The target was a bacterial LSM domain protein: MKLNQSLEGKNVKITCIDGEVFTGIVSDYIFPDDNEPEGVAAIDIDNCPQKSGESVSFNENEIDDIKIIE

The starting binder was a nanobody, numbered sequentially rather than by an antibody scheme: QVQLQESGGGLVQPGGSLRLSCAASGFNFSIKNMSWVRQAPEKGLEWVSTISFFDNTTYYKDSVKGRFTVSRDNAKNTLYLQMNSLKPEDAAQYYCARLRIRPGSRDERTITLRGQGTQVTVSS

Co-folded model of the target and the binder:
């Protein structure tokens, strides 16, 4: 799933390629050049009930679908 | 270039206080979550605290709740950790860091950026 910086600050629902679902606020967008060793874009989400108190990181190749939620 | 530089460590008596600082440069500090981690000689890296950029919500490891306060000053690109009521078990090298956890991980956080660290020693 292709990611971009405009996701920062958005409340999102992420469905991973393994079928797991996470929700939260995008707290960081990581450019491919800054995401070694994978070299792909990534996002971190905050306020995630599945991992309370954590910033959960998703590489774009691990994401099946992402939706901005209201 | 992206850099984090910690300072403010030192030797303190049990029950004492220290304030750590972390100067950030080379990235947009004001829109990034920041964390403190520490490493004691007999342990791996241990998460201490995180402050969210979005709403400045703070999170703490249970053992430091009520004693440590994380804060940030975006005008100075600086992260702080106020440590009160220090105990011998708090002695460690302290790092400011950007952290993430993988969706399937239980306990392992990955550091994506950190500084050189600053040493906190608590003498009995």
């Amino acid at each position: 799933m292709k990611l971009n910086q405009s996701l920062e600050g958005k409340n999102v629902k992420i469905t991973c390629i393994d079928g797991e679902v996470f929700t939260g606020i995008v707290s960081d967008y990581i450019f491919p050049d800054d995401n070694e060793p994978e070299g792909v874009a990534a996002i971190d989400i905050d306020n995630c009930p599945q991992k309370s108190g954590e910033s959960v990181s998703f590489n774009e190749n691990e994401i099946d679908d992402i939706k901005i939620i209201e | 270039q992206v850099q984090l530089q910690e300072s403010g460590g030192g030797l303190v008596q049990p029950g004492g206080s220290l304030r750590l600082s972390c100067a950030a440069s080379g990235f947009n500090f004001s829109i990034k979550n920041m964390s403190w981690v520490r490493q004691a000689p007999e342990k791996g890296l241990e998460w201490v605290s995180t402050i969210s950029f979005f709403d400045n919500t703070t999170y703490y490891k249970d053992s430091v709740k009520g004693r440590f306060t994380v804060s940030r000053d975006n005008a100075k690109n600086t992260l702080y950790l106020q440590m009160n009521s220090l105990k011998p078990e708090d002695a460690a090298q302290y790092y400011c860091a950007r952290l993430r956890i993988r969706p399937g991980s239980r306990d392992e956080r990955t550091i994506t950026l950190r500084g050189q660290g600053t040493q906190v020693t608590v003498s009995s």

All structures and binding effects described here were predicted by a model, and experiments might show something different.

The first mutant, Arg100Asn in the binder's CDR3, was predicted to be deleterious. Arg100 had packed against target Ser57 and hydrogen-bonded to it. The shorter asparagine probably lacked the necessary reach, although the mutant could not be placed reliably on the target.

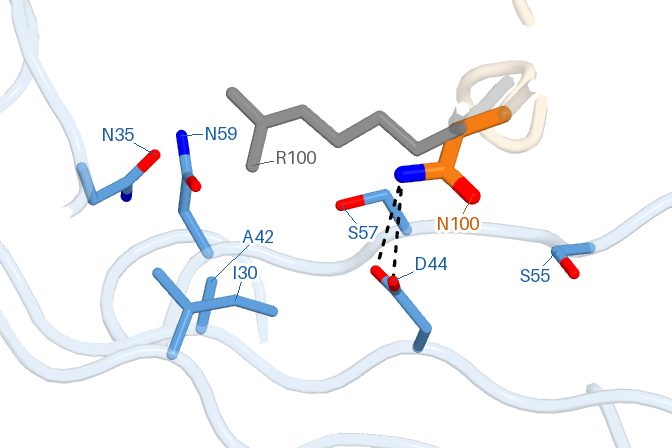
Arg100Asn is shown with the old side chain gray, the new one orange and target residues, including Asp44 and Ser57, blue. Throughout, dashed lines are the polar contacts of just the one model drawn; the text counts only contacts that most of the models share.

Phe54His with Asp55Glu, in CDR2, was computed to be unfavorable. In the parent, Phe54 only grazed target Ile25 and Asp55 had no lasting partner. The mutant's placement was uncertain, and these sparse contacts did not explain the loss.

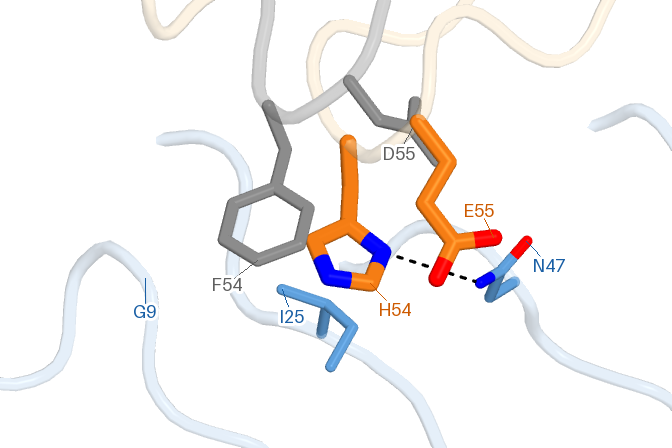
Phe54His and Asp55Glu are shown with target Gly9, Ile25 and Asn47.

Ile101Phe, in CDR3, was predicted to impair binding. Ile101 lay against target Glu54 and Val56, while its backbone hydrogen-bonded to the backbone of target Ser55 and Ser57, as neighboring β-strands do. No convincing complex emerged with phenylalanine, whose larger ring may have disturbed this pairing.

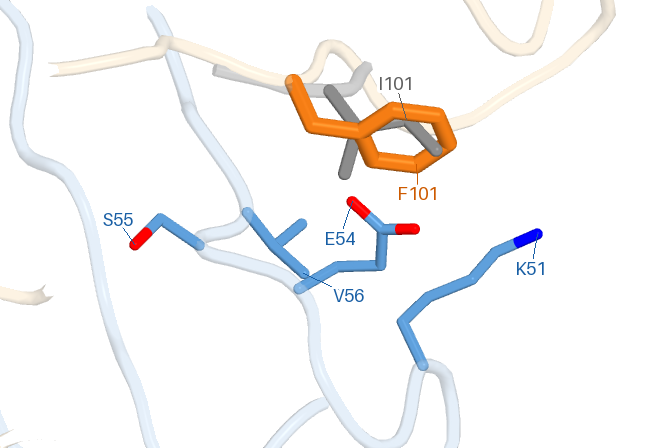
Ile101Phe is shown with target Lys51, Glu54, Ser55 and Val56.

Combining Lys32Ser in CDR1 with Arg98Phe in CDR3 was predicted to destabilize the complex. Both original residues formed salt bridges with target Asp28. Neither new side chain carried a charge, a likely reason that the mutant found no well-defined position.

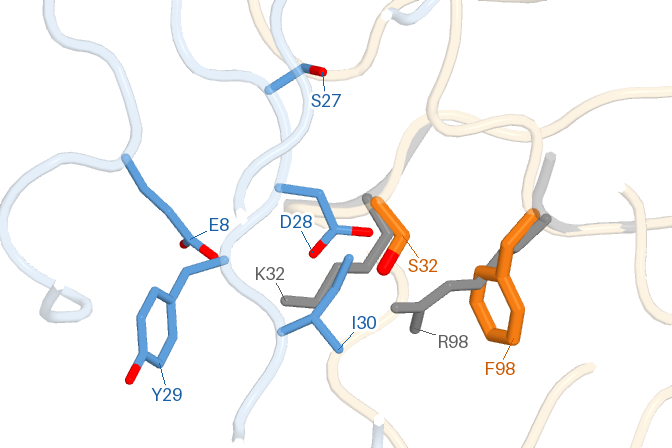
Lys32Ser and Arg98Phe are overlaid on the parent complex, with target Ser27, Asp28 and Ile30.

Tyr59Pro in CDR2 with Arg102Leu in CDR3 was predicted to be damaging. Tyr59 had rested on target Gly53, and Arg102 had made a salt bridge to target Glu62 and a hydrogen bond to the Ser57 backbone. Leucine's side chain could supply neither polar interaction, and proline may have distorted the binder's backbone. The mutant's arrangement remained unresolved, and either replacement could have been responsible.

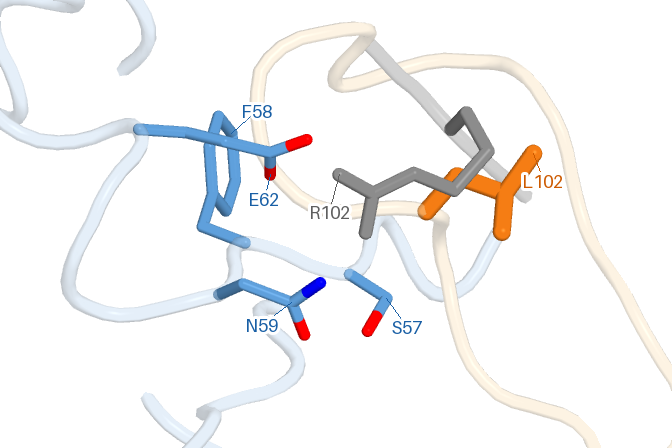
Arg102Leu is overlaid on the parent complex, with target Ser57 and Glu62.

The CDR2 mutant Phe53Tyr, Phe54Ser and Tyr59Phe was computed to be unfavorable. Of the three parent residues, only Tyr59 had made a substantial contact, with target Gly53. Without a dependable model of the mutant complex, the cause remained unclear.

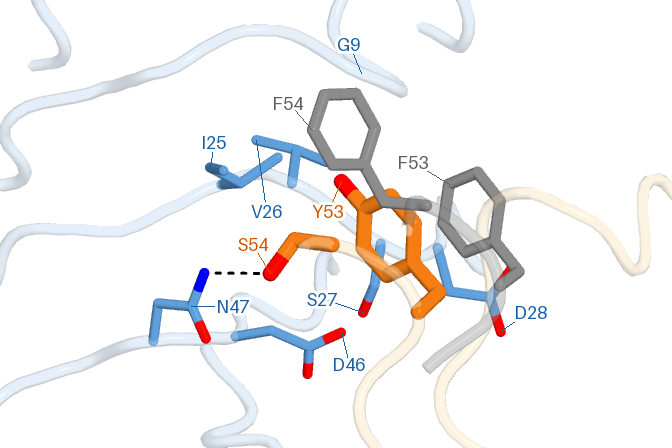
Phe53Tyr and Phe54Ser are shown with target Ile25, Asp46 and Asn47.

Tyr59Phe in CDR2 with Pro103Leu in CDR3 was predicted to be neutral. Phe59 packed against target Ser52 and Gly53, suggesting that the ring could serve without its hydroxyl. Leu103 kept proline's hydrophobic contacts with target Phe22 and Val56 but exchanged Phe58 for Lys51. Binder Arg102 and Asp107 gained salt bridges to target Glu38 and Lys51, respectively, while Arg102 lost its hydrogen bond to the target Ser57 backbone. These changes apparently balanced, and the starting design remained the parent.

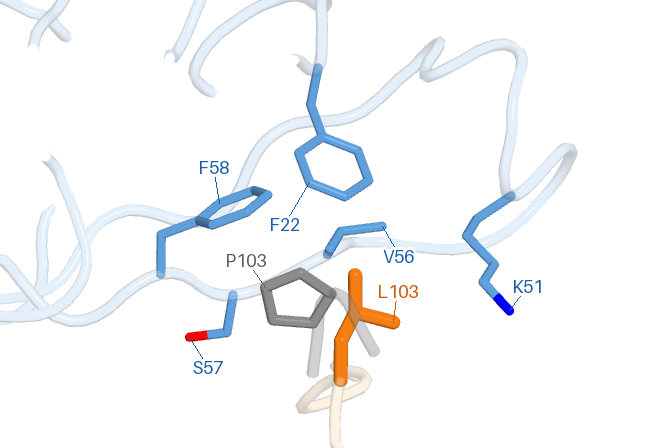
Pro103Leu is shown with target Phe22, Lys51, Val56 and Phe58.

Ser52Asp and Thr57Ile in CDR2, together with Arg106Glu in CDR3, were predicted to improve binding greatly. Asp52 packed against target Asn47, where serine had made no lasting contact. Binder position 57 stayed free, and Glu106, unlike the arginine, brushed target Lys51. Elsewhere, binder Asn33 gained a hydrogen bond to the target Glu54 backbone, the Pro103 backbone gained one to target Lys51, and Tyr59 reached target Ser52, although Arg100 lost its hydrogen bond to target Ser57. The gain may thus have reflected a broader adjustment of the interface. All three replacements were carried into the new parent.

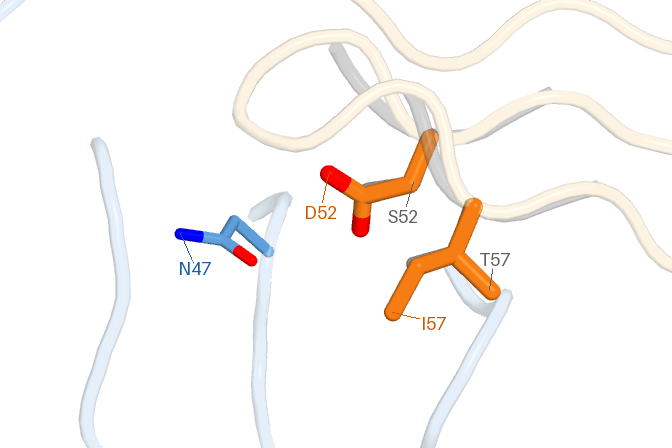
Ser52Asp and Thr57Ile are shown with target Asn47, with the previous binder overlaid on the new complex.

Glu106Lys with Thr112Ala, both in CDR3, was predicted to be beneficial. The faint contact between Glu106 and target Lys51 disappeared, and neither new residue engaged the target, so the contacts offered no explanation. The result did suggest that a negative charge at binder position 106 was dispensable. This mutant became the parent.

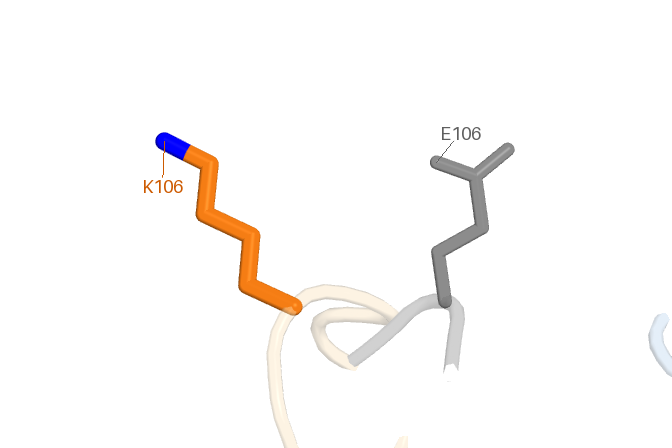
Glu106Lys is shown with the previous binder overlaid on the new complex and no target residue close enough to draw.

Phe53Tyr in CDR2, with Arg102Gly and Ser105Val in CDR3, was computed to be strongly unfavorable. Phe53 by now lay against target Ile25, Asp46 and Asn47, Arg102 held target Glu62 and Ser57, and Ser105 skimmed target Lys51. Removing the arginine side chain was a plausible cause, but the mutant's position was uncertain and the three effects could not be separated.

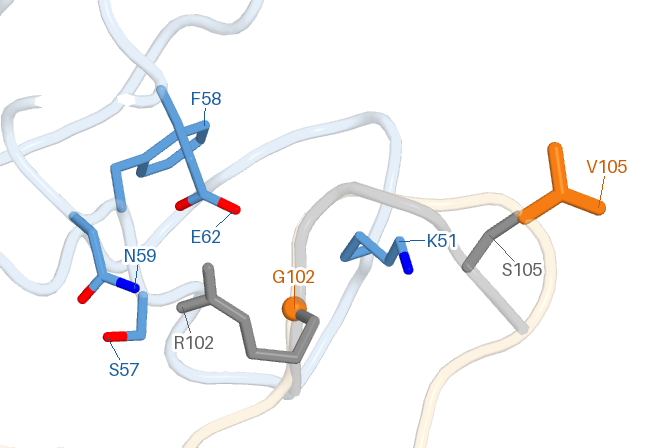
Arg102Gly and Ser105Val are shown with target Lys51, Ser57 and Glu62.

The reversion Asp52Ser was predicted to be deleterious. In the parent, Asp52 both packed against target Asn47 and hydrogen-bonded to it, whereas serine did neither. A carboxylate is a good hydrogen-bond acceptor and reaches farther than a serine hydroxyl. This single replacement isolated Asp52 as a contributor, and the aspartate was kept.

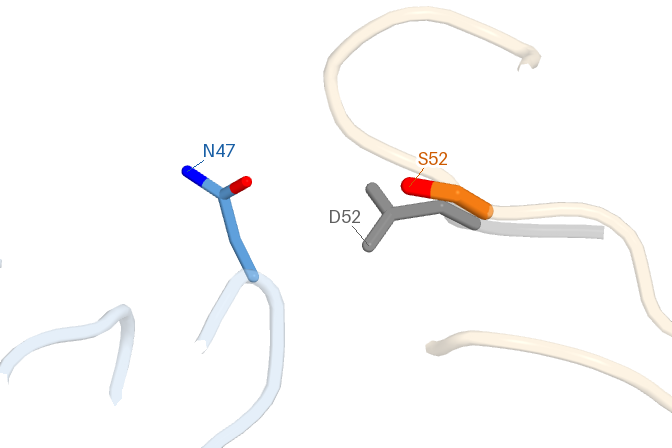
Asp52Ser is shown with target Asn47.

Tyr59Gly, in CDR2, was predicted to destabilize the complex severely. The tyrosine had covered target Ser52 and Gly53, small loop residues that can let a flat ring approach the backbone. The mutant could not be positioned reliably, perhaps because glycine both removed this packing and loosened the binder's own backbone.

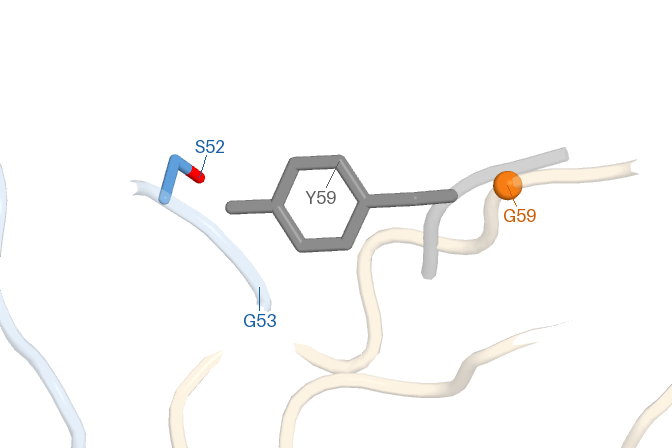
Tyr59Gly is shown with target Ser52 and Gly53.

Ser30Asn, in CDR1, was predicted to be advantageous. Neither residue touched the target consistently. Elsewhere, binder Arg100 gained packing against target Ile30, while binder Arg109 lost its packing against target Glu54. The benefit was presumably indirect, as the contacts gave no clear reason for it. This mutant became the parent.

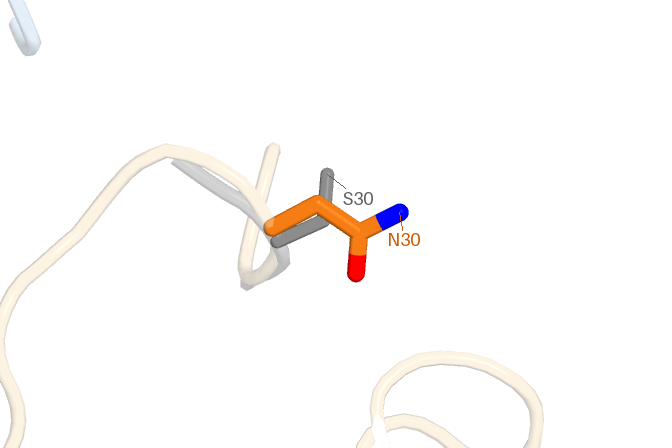
Ser30Asn is shown with no target residue close enough to draw.

Lys32Tyr with Arg98Asp was predicted to be highly damaging. Lys32 had paired with target Asp28 and hydrogen-bonded to the Ser27 backbone. Arg98 had formed salt bridges with target Asp28, Asp44 and Asp46, and hydrogen bonds with Ser27 and Ser55. No credible complex was obtained, probably because two positive charges were lost and a negative one faced this acidic cluster.

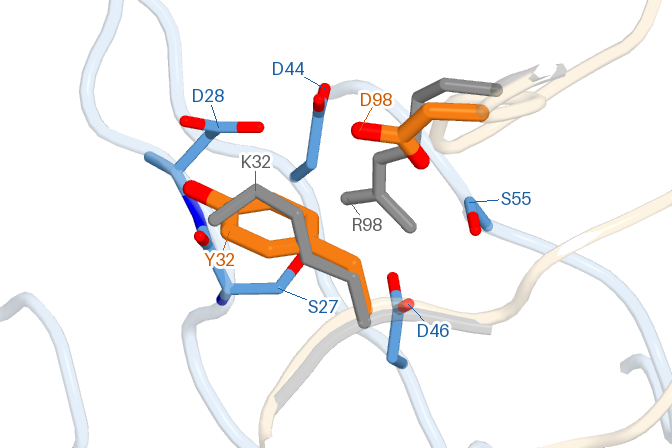
Lys32Tyr and Arg98Asp are overlaid on the parent complex, with target Ser27, Asp28, Asp44 and Asp46.

Ile31Leu in CDR1 with Phe53Ile in CDR2 was predicted to impair binding. Leu31 touched target Gly9 instead of Ser27, and Ile53 kept target Ile25 and Asn47 but lost Asp46. Binder Arg109 regained its packing against target Glu54, evidently without compensating. Since both replacements were hydrophobic, side-chain shape seemed to matter at one or both positions.

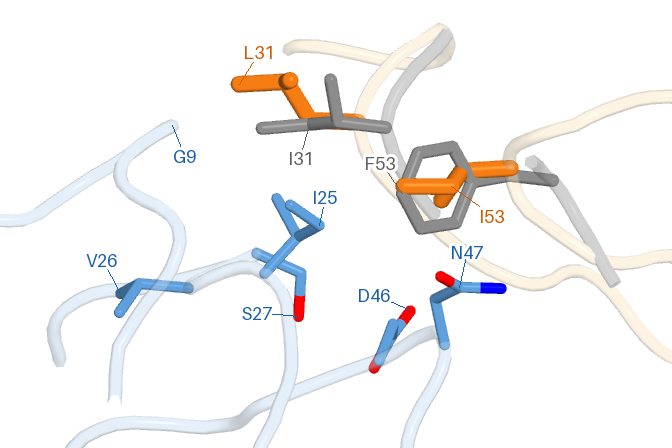
Ile31Leu and Phe53Ile are shown with target Gly9, Ile25, Ser27, Asp46 and Asn47.

The CDR3 mutant Leu99Val, Ile101Leu and Arg102Tyr was computed to be very unfavorable. Leu99 had only grazed target Ser55, but Ile101 had paired with the target strand and Arg102 with target Glu62. Tyrosine could not form that salt bridge, and leucine favors a strand conformation less than isoleucine does. Either may have contributed, although the mutant's placement was doubtful.

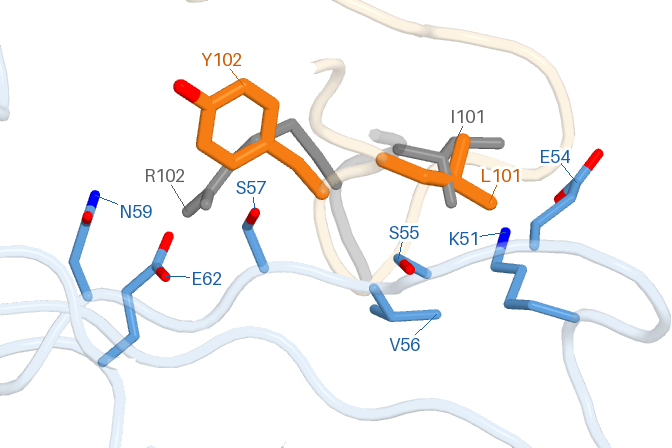
Ile101Leu and Arg102Tyr are shown with target Glu54, Val56, Ser57 and Glu62.

Phe54His with Arg102Gly was predicted to be strongly deleterious. Phe54 had packed against target Asn47, whereas histidine only brushed target Glu54. Gly102 gave up the salt bridge to target Glu62 and the hydrogen bond to Ser57, leaving faint contacts. The binder's Gly104 backbone gained a hydrogen bond to target Lys51, but binder Ile31, Phe53 and Arg100 all lost packing, suggesting a widespread loosening.

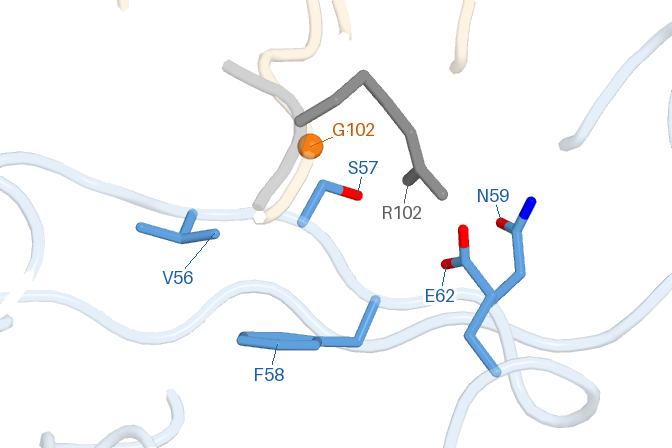
Arg102Gly is shown with target Val56, Ser57 and Glu62.

The best design, predicted to bind far better than the start, carried Ser30Asn, Ser52Asp, Thr57Ile, Arg106Lys and Thr112Ala: QVQLQESGGGLVQPGGSLRLSCAASGFNFNIKNMSWVRQAPEKGLEWVSTIDFFDNITYYKDSVKGRFTVSRDNAKNTLYLQMNSLKPEDAAQYYCARLRIRPGSKDERTIALRGQGTQVTVSS

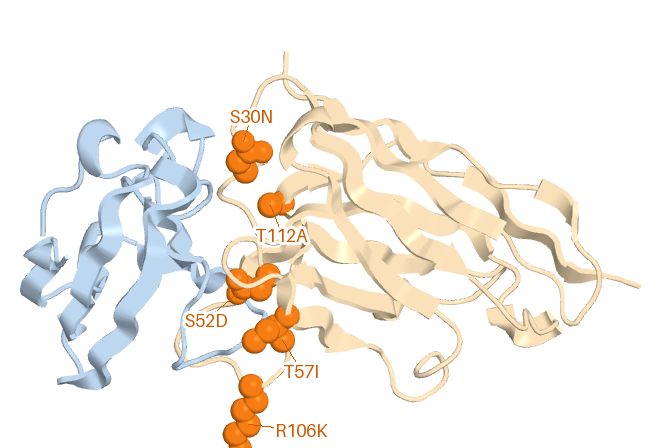
The final complex is shown with the target pale blue, the binder pale orange and the side chains that differ from the start as orange spheres.

The final interface was modelled with moderate confidence. The predictions favored positive side chains facing the target's acidic residues: binder Lys32, Arg98 and Arg100 at the cluster of Asp28, Asp44 and Asp46, and binder Arg102 and Arg109 at Glu62 and Glu54, respectively. They also favored a β-branched Ile101 along target residues 55 to 57, and a nonpolar residue at binder position 103 against target Phe22 and Val56. In CDR2, they favored Asp52 hydrogen-bonded to target Asn47, phenylalanines at 53 and 54, and an aromatic ring at 59 over target Ser52 and Gly53. They argued against removing or reversing those positive charges, enlarging residue 101 or stripping the CDR2 rings, although only the preferences at binder positions 52, 59, 100 and 101, and for Asn30 outside the interface, rested on single replacements.